# A minibinder against the vancomycin B-type resistance protein

The target is the vancomycin B-type resistance protein from Flavobacterium.

Target sequence: MIKRHITDLKFISKNRFAQKRPQENISGFSITIKQEIKKGTHFDNKIHNLKLASKTINQVCIYPDELFSFWKIVGNPSERNGFKKGRNIVNQKISEETGGGLCQLSGIIYHTALLANLEILERHNHSVDIYSEEERFTPLGADATVVYGYKDLRIKNNNPFPVQFKIEIEGSGISCSLNSQKEIEEHHVTFNIIDKGRKIEVVTFIENKKAAISFYNKLRS

Starting binder sequence: EAYVGFLFYFRDPNGSLTAIFTTVEIPSGSPDDIRRAFEEELAEARRELPGARFLDYHEFRYRRR

Folding the sequences together gives this model.
């Protein structure tokens, strides 16, 4: 927590973080990703945590050159703040923690940002491919893990107009839209998966340009 | 059994882009099983997006855990 605050102070001297603006609503053009929220242990708690975090995210408009920070917007995912226990990854292992399940939310936001070719300033892939194929809700390489106080998702609005993420959760479905009053240039994003024995390499392309390389340790069962 | 994933891209009637990711279990990795899975999953996606035009897709092959 303190280490992140010191980093943020240096960062603020360069760019402004986007803030909540509850009365602003951007509509017009959108880029949308839909995913399934897979059932499992703590499914109801996951839905609760996703809805709670999304309410705050949906209040944020990101003006030109402003930075979206997942944790600055969502805040501490503690029980005091209303979050419930859910599935999480700690030290390359699946565990239970308050605020668990939020990595699906940060992941869908990251993937949407790639389709819009927003500038990614901070993104962390999972260190292990933890999902069985039955549990997989996003392409490998499209994940963006967040850990309060340590790992954030930070995205710069590099457009000359404001944009807004809008998260909707209905039943077992989640969607993320990036909304704008001006036309957003859309991009095809590909995730090339290469098995390298002990590790899986994923090369992310935005059109034909390499945008990221992610390495995942294989989960041992 | 095998698994296949699809990332479908659609153009909504208002001009917006919508992408849908899905993963499905298939009896085998045969071309016929994959083709049937594609057709079924695309049909479901179309039902979720009435009026949207299918643009393109990416197919993902996953190793069994």

All structures and binding effects described here are computed by a prediction model, and none is measured in a laboratory.

## The binder's second strand and the target's Leu115

Trial 1, p.Phe21Met, is predicted to leave binding about the same. The binder's Phe21, in its second strand, lies against the target's loop residues Arg136, Phe137, Thr138 and Pro139. Methionine keeps Thr138, Pro139 and a backbone hydrogen bond with Lys34, but trades Arg136 and Phe137 for Gln35. Elsewhere, binder Leu7 and Phe60 lose touch with target His111 and Phe191, respectively. A flexible hydrophobic chain seems an adequate substitute for the ring, but with no gain, the starting design remains the parent sequence.

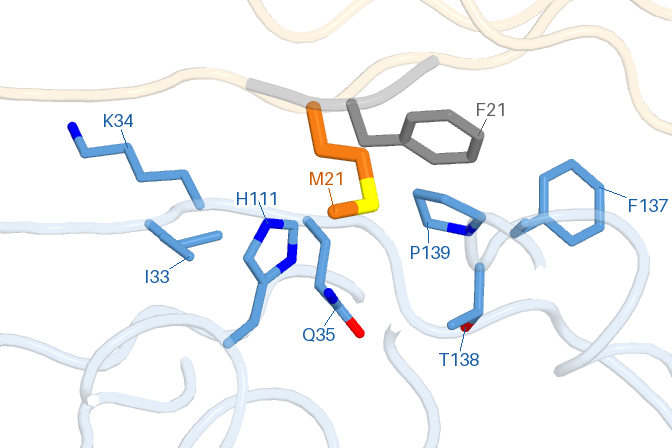
The p.Phe21Met edit near target Lys34, Gln35 and Phe137 to Pro139, with the old side chain gray, the new one orange and target residues blue. Throughout, dashed lines are the polar contacts of just the one model drawn; some don't hold up in repeat predictions, and the text doesn't count them.

In trial 2, p.Ala19Val is predicted to strengthen binding greatly. Binder Ala19 pairs with the target's strand through backbone hydrogen bonds to Thr32 and Lys34. Valine preserves these and also reaches Leu115 on a target helix, while binder Ser16 loses its bond to the backbone of target Ser30. Valine's branched side chain favors strand geometry and probably fills a hydrophobic gap that alanine leaves open. The edit joins the parent sequence.

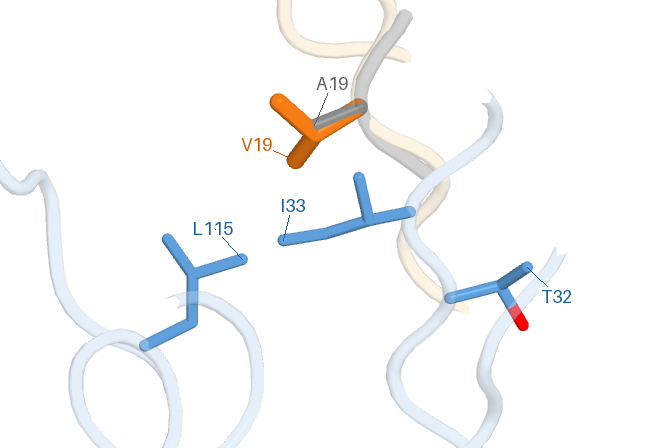
The p.Ala19Val edit with target Thr32, Ile33 and Leu115.

Trial 3 makes p.Tyr9Asp, and predicted binding weakens sharply. Tyr9, in the binder's first strand, rests against target Leu115 and His188 and hydrogen-bonds to the backbone of Val189. With aspartate, the model cannot place the binder reliably, so there are no new contacts to inspect. A short, charged side chain presumably neither covers Leu115 nor reaches that backbone. Tyr9 stays.

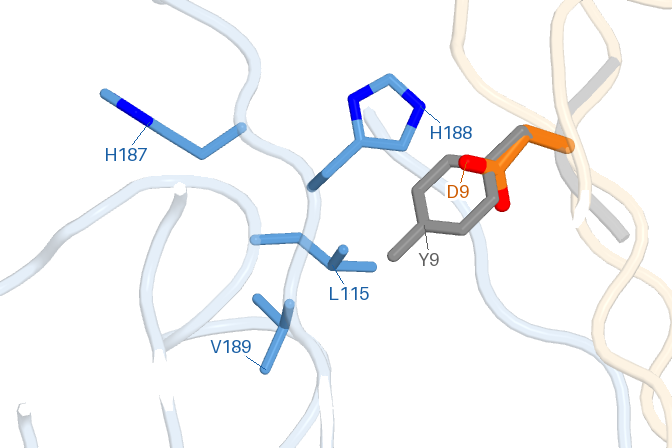
The p.Tyr9Asp variant laid onto the earlier design's pose, with target Leu115, His188 and Val189.

## Around the target's Glu133 and His188

The edit in trial 4, p.Thr23Tyr, is predicted to strengthen binding. Thr23, in the binder's second strand, hydrogen-bonds to the backbone of target Glu133. Tyrosine bonds to the Glu133 side chain instead, lies against Glu133 and Arg136, and adds a backbone hydrogen bond to target Lys38. Binder Leu7 also gains target Pro139, Ile20 gains Lys34 and Ser16 regains the Ser30 backbone, while binder Tyr62 loses Glu133. The broad ring plausibly suits the long side chains of this charged loop, though the other adjustments may contribute. Tyr23 is carried forward.

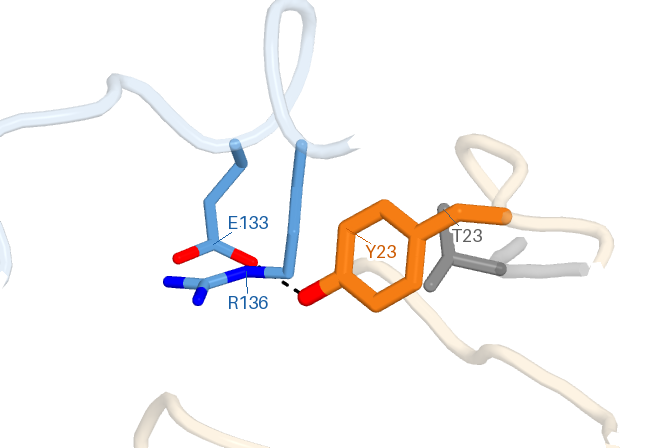
The p.Thr23Tyr edit beside target Glu133 and Arg136.

For p.Tyr23Ala, in trial 5, the prediction is much weaker binding, and no dependable arrangement of the complex emerges. A methyl group offers neither tyrosine's surface against target Glu133 and Arg136 nor the hydroxyl that both tyrosine and threonine carry. Either loss could matter, and this trial cannot separate them. The parent sequence keeps Tyr23.

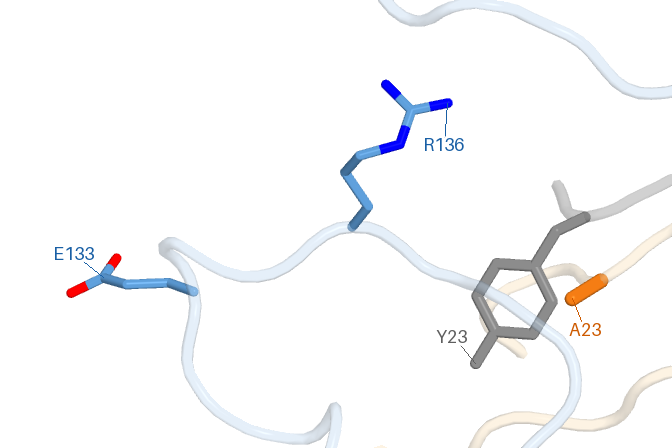
The p.Tyr23Ala edit beside target Glu133 and Arg136.

Trial 6, p.Tyr9Leu, is predicted to weaken binding severely, leaving the binder's placement uncertain. Leucine could in principle make hydrophobic contact with target Leu115, but it has no flat ring to set against His188 and no hydroxyl for the Val189 backbone. Taken with the aspartate result, this suggests that the site needs tyrosine's reach, ring or hydrogen bond, and that hydrophobicity alone is insufficient. The edit is dropped.

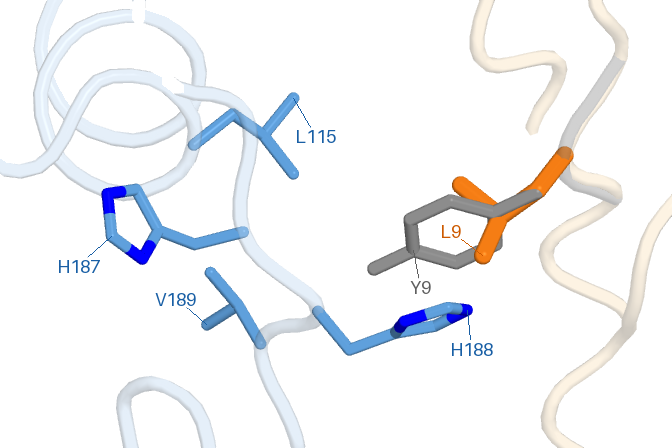
The p.Tyr9Leu variant overlaid on the earlier design's pose, with target Leu115, His188 and Val189.

With p.Arg63Lys in trial 7, predicted binding is essentially unchanged. Arg63, in a loop at the binder's C-terminal end, leans on target Glu133 and forms a salt bridge with it. Lysine keeps the positive charge but only grazes the glutamate. The salt bridge therefore appears to add little, as is common for charged pairs that compete with water. Arg63 remains in place.

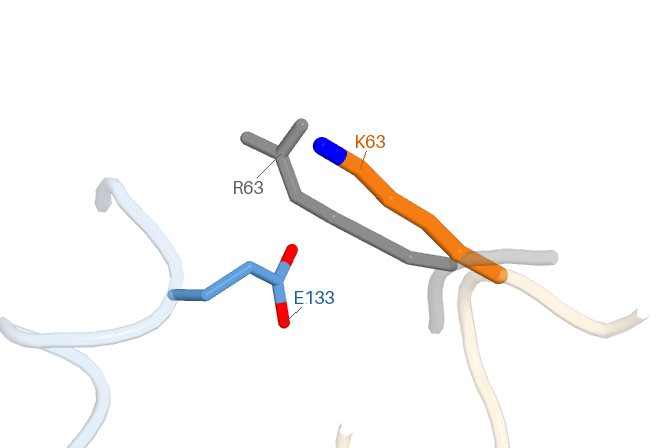
The p.Arg63Lys edit next to target Glu133.

Trial 8 introduces p.Thr18Leu, which is predicted to weaken binding substantially. Binder Thr18 touches target Thr32 and Lys34 and sits between two residues whose backbones pair with the target's strand. The leucine variant has no trustworthy modelled position. Threonine is compact, polar and favorable in strands, so a longer, purely hydrophobic side chain may crowd its neighbors or unsettle the pairing. Thr18 is retained.

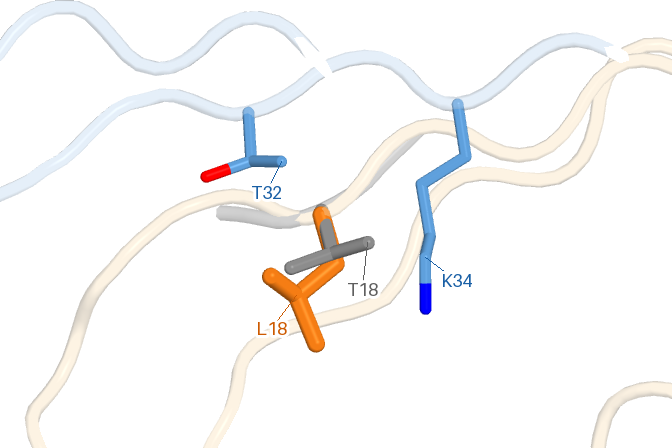
The p.Thr18Leu variant superimposed on the earlier design's pose, with target Thr32 and Lys34.

In trial 9, p.Asp56Leu brings a large predicted weakening of binding. Asp56, in the binder's third strand, contacts target His188, and with leucine the model no longer settles on a convincing complex. That modest contact hardly explains so large an effect. One possibility is that an acidic group suits the polar, sometimes positively charged histidine better than a hydrocarbon does. The edit is discarded.

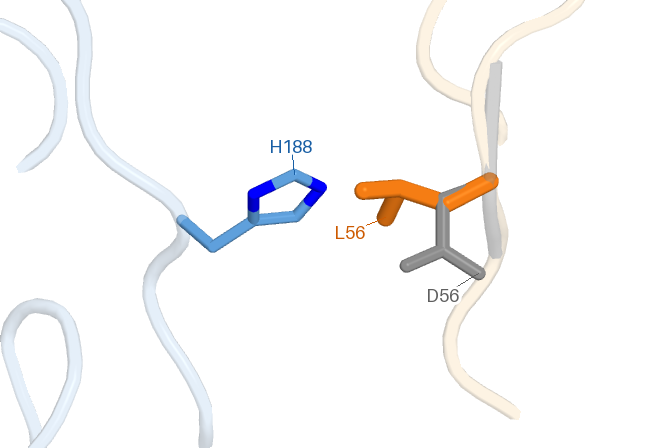
The p.Asp56Leu variant laid onto the earlier design's pose, next to target His188.

## The target's Pro139 and its neighbors

Trial 10, p.Tyr62Leu, is predicted to make binding far weaker. Tyr62, in the binder's third strand, spans target Arg136, Leu140 and Ile193 and hydrogen-bonds to the Leu140 backbone. The variant cannot be positioned with any certainty. Leucine removes both the ring and the hydroxyl, and may be too short or the wrong shape to bridge these residues. The parent sequence keeps Tyr62.

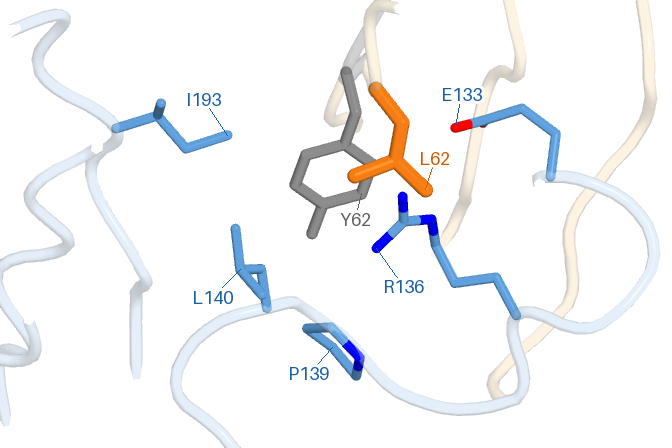
The p.Tyr62Leu variant overlaid on the earlier design's pose, with target Arg136, Leu140 and Ile193.

Trial 11 tests p.Phe60Gln, and binding is predicted to strengthen. Phe60, also in the binder's third strand, lies against target Pro139 and Phe191. Glutamine keeps Pro139, reaches Leu140 and Ile193, and hydrogen-bonds to the backbones of Leu140 and Phe191, while binder His58 picks up contact with Phe191. These gains apparently outweigh the hydrogen bonds lost from binder Ser16 to the Ser30 backbone, Tyr23 to Glu133 and Tyr62 to the Leu140 backbone.

The useful point is that a site lined with hydrophobic side chains can still expose polar backbone groups. An amide can satisfy them where a phenyl ring cannot. Gln60 enters the parent sequence.

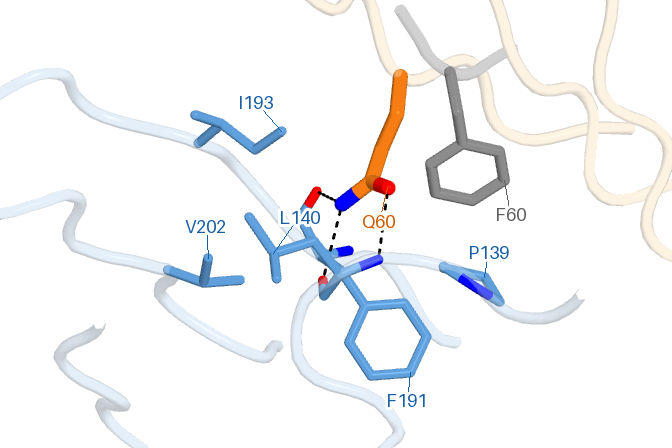
The p.Phe60Gln edit among target Pro139, Leu140, Phe191 and Ile193.

A steep weakening of binding is predicted for p.Leu7Arg in trial 12. Leu7, in the binder's first strand, nestles against the target's helix residue His111 and loop residue Pro139. Arginine yields no reliable model of the complex. It probably forces a long, charged side chain into a space that suits a compact nonpolar one. Leu7 stays.

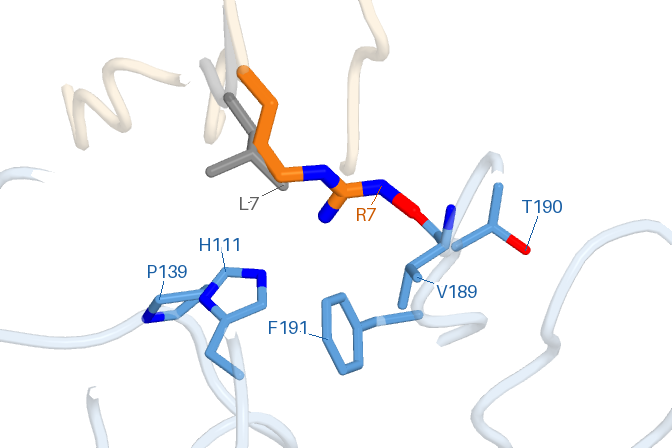
The p.Leu7Arg edit near target His111, Pro139 and Val189 to Phe191.

## Across the binder's second and third strands

Trial 13, p.Val19Ala, restores the starting residue and is predicted to weaken binding markedly. The backbone hydrogen bonds with target Thr32 and Lys34 survive, but the Leu115 contact disappears. Binder Leu7 also loses target Pro139, and Ser16's recovered bond to the Ser30 backbone does not compensate. This mirrors trial 2 in a changed background, supporting the inference that valine's side chain adds something strand pairing alone cannot. Val19 is kept.

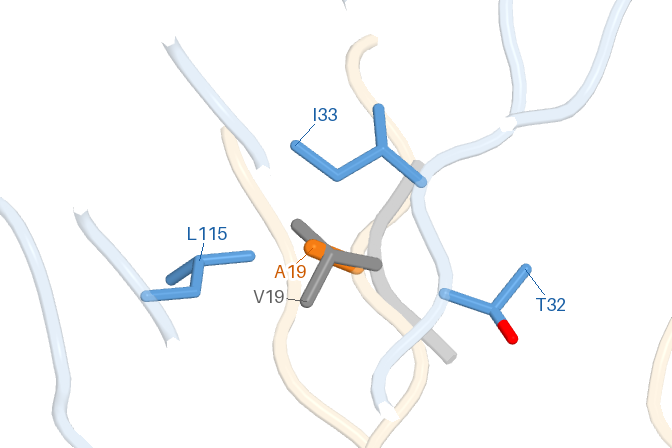
The p.Val19Ala edit with target Thr32, Ile33 and Leu115.

In trial 14, p.Asp56Glu makes no appreciable difference to predicted binding. The longer acid keeps the contact with target His188 and adds a hydrogen bond to it, so an extra bond in a model is no guarantee of a gain. Since both acids are accepted and leucine is not, charge or polarity seems to matter more here than length. The parent sequence retains Asp56.

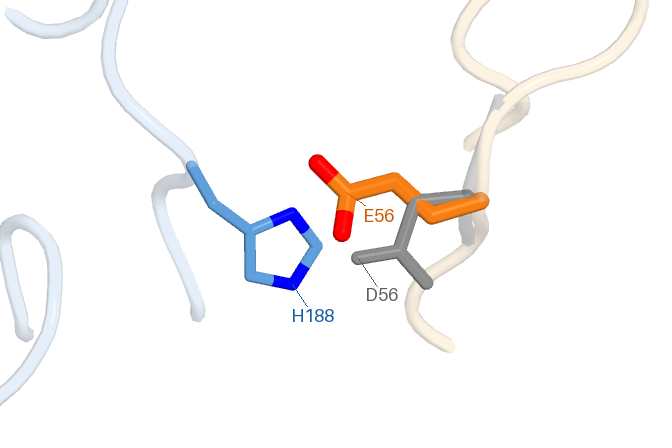
The p.Asp56Glu edit next to target His188.

Predicted binding also holds steady with p.Tyr62Phe in trial 15. In the current parent sequence, Tyr62 touches target Arg136 and Ile193 and no longer bonds to the Leu140 backbone. Phenylalanine keeps both contacts and also touches Leu140. Set beside the leucine result, this points to the aromatic ring as the important feature, with the hydroxyl dispensable at least when Gln60 is present. The edit is not adopted.

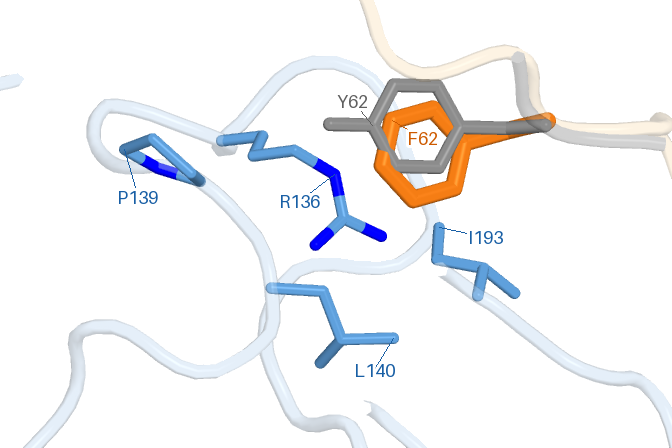
The p.Tyr62Phe edit among target Arg136, Pro139, Leu140 and Ile193.

Trial 16, p.Gln60Glu, is predicted to weaken binding heavily. Glutamate still touches target Pro139 and Ile193 and bonds to the Leu140 backbone, but it loses the Phe191 hydrogen bond and the packing against Leu140, and the binder shifts on the target. Although shaped like glutamine, ionized glutamate cannot donate a hydrogen bond. Phenylalanine cannot either and is tolerated, so the likely added cost is a negative charge in nonpolar surroundings. Gln60 remains.

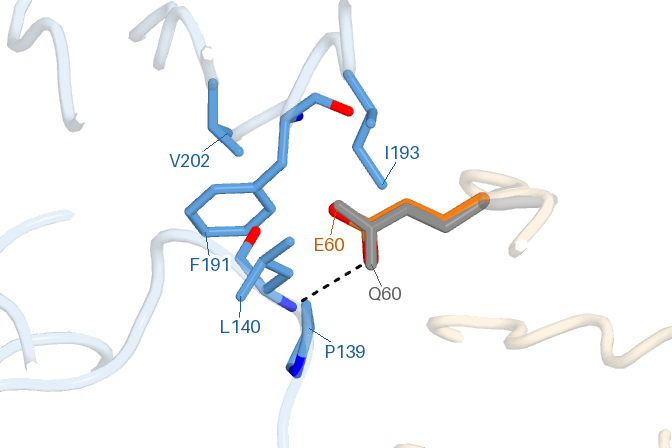
The p.Gln60Glu edit among target Pro139, Leu140, Phe191 and Ile193.

With p.Ile20Glu, trial 17 is predicted to weaken binding. Both the old and new side chains only brush target Lys34, and the variant even gains a salt bridge between binder Arg64 and target Glu133. The contacts do not explain the result. Isoleucine may simply support the binder's own strand better, and it is kept.

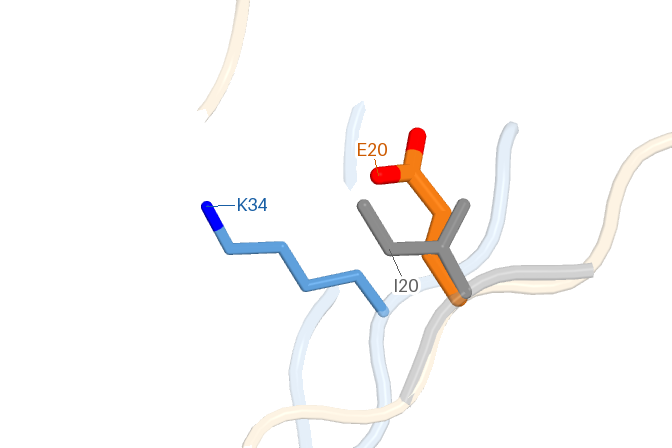
The p.Ile20Glu edit near target Lys34.

## The whole interface

The best design carries p.Ala19Val + p.Thr23Tyr + p.Phe60Gln. It is predicted to bind far more strongly than the starting design, and its interface is modelled with confidence.

Final binder sequence: EAYVGFLFYFRDPNGSLTVIFTYVEIPSGSPDDIRRAFEEELAEARRELPGARFLDYHEQRYRRR

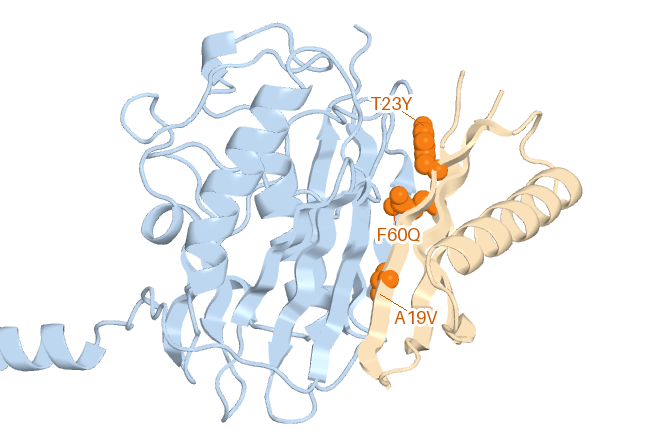
The whole final complex, with the target pale blue, the binder pale orange and the side chains that differ from the start as orange spheres.

The predictions favor a binder whose second strand pairs with target Ser30, Thr32 and Lys34 through the backbones of positions 17 and 19. Along that strand they favor threonine at 18, valine at 19 to reach target Leu115, isoleucine at 20, a sizable hydrophobic residue at 21 and tyrosine at 23 against target Arg136.

On the binder's first strand, they favor leucine at 7 against target His111 and Pro139, and tyrosine at 9 to span Leu115, His188 and the Val189 backbone. On the third, they favor an acid at 56 beside target His188, a neutral amide at 60 for the Leu140 and Phe191 backbones, and an aromatic ring at 62 against Arg136 and Ile193. The salt bridge from binder position 63 appears optional.

The predictions disfavor arginine at binder position 7, acids at 9, 20 or 60, and alanine at 19 or 23. They also warn against treating leucine as an all-purpose interface residue, since it fares poorly at 9, 18, 56 and 62, where shape or polarity seems to count for more than hydrophobicity.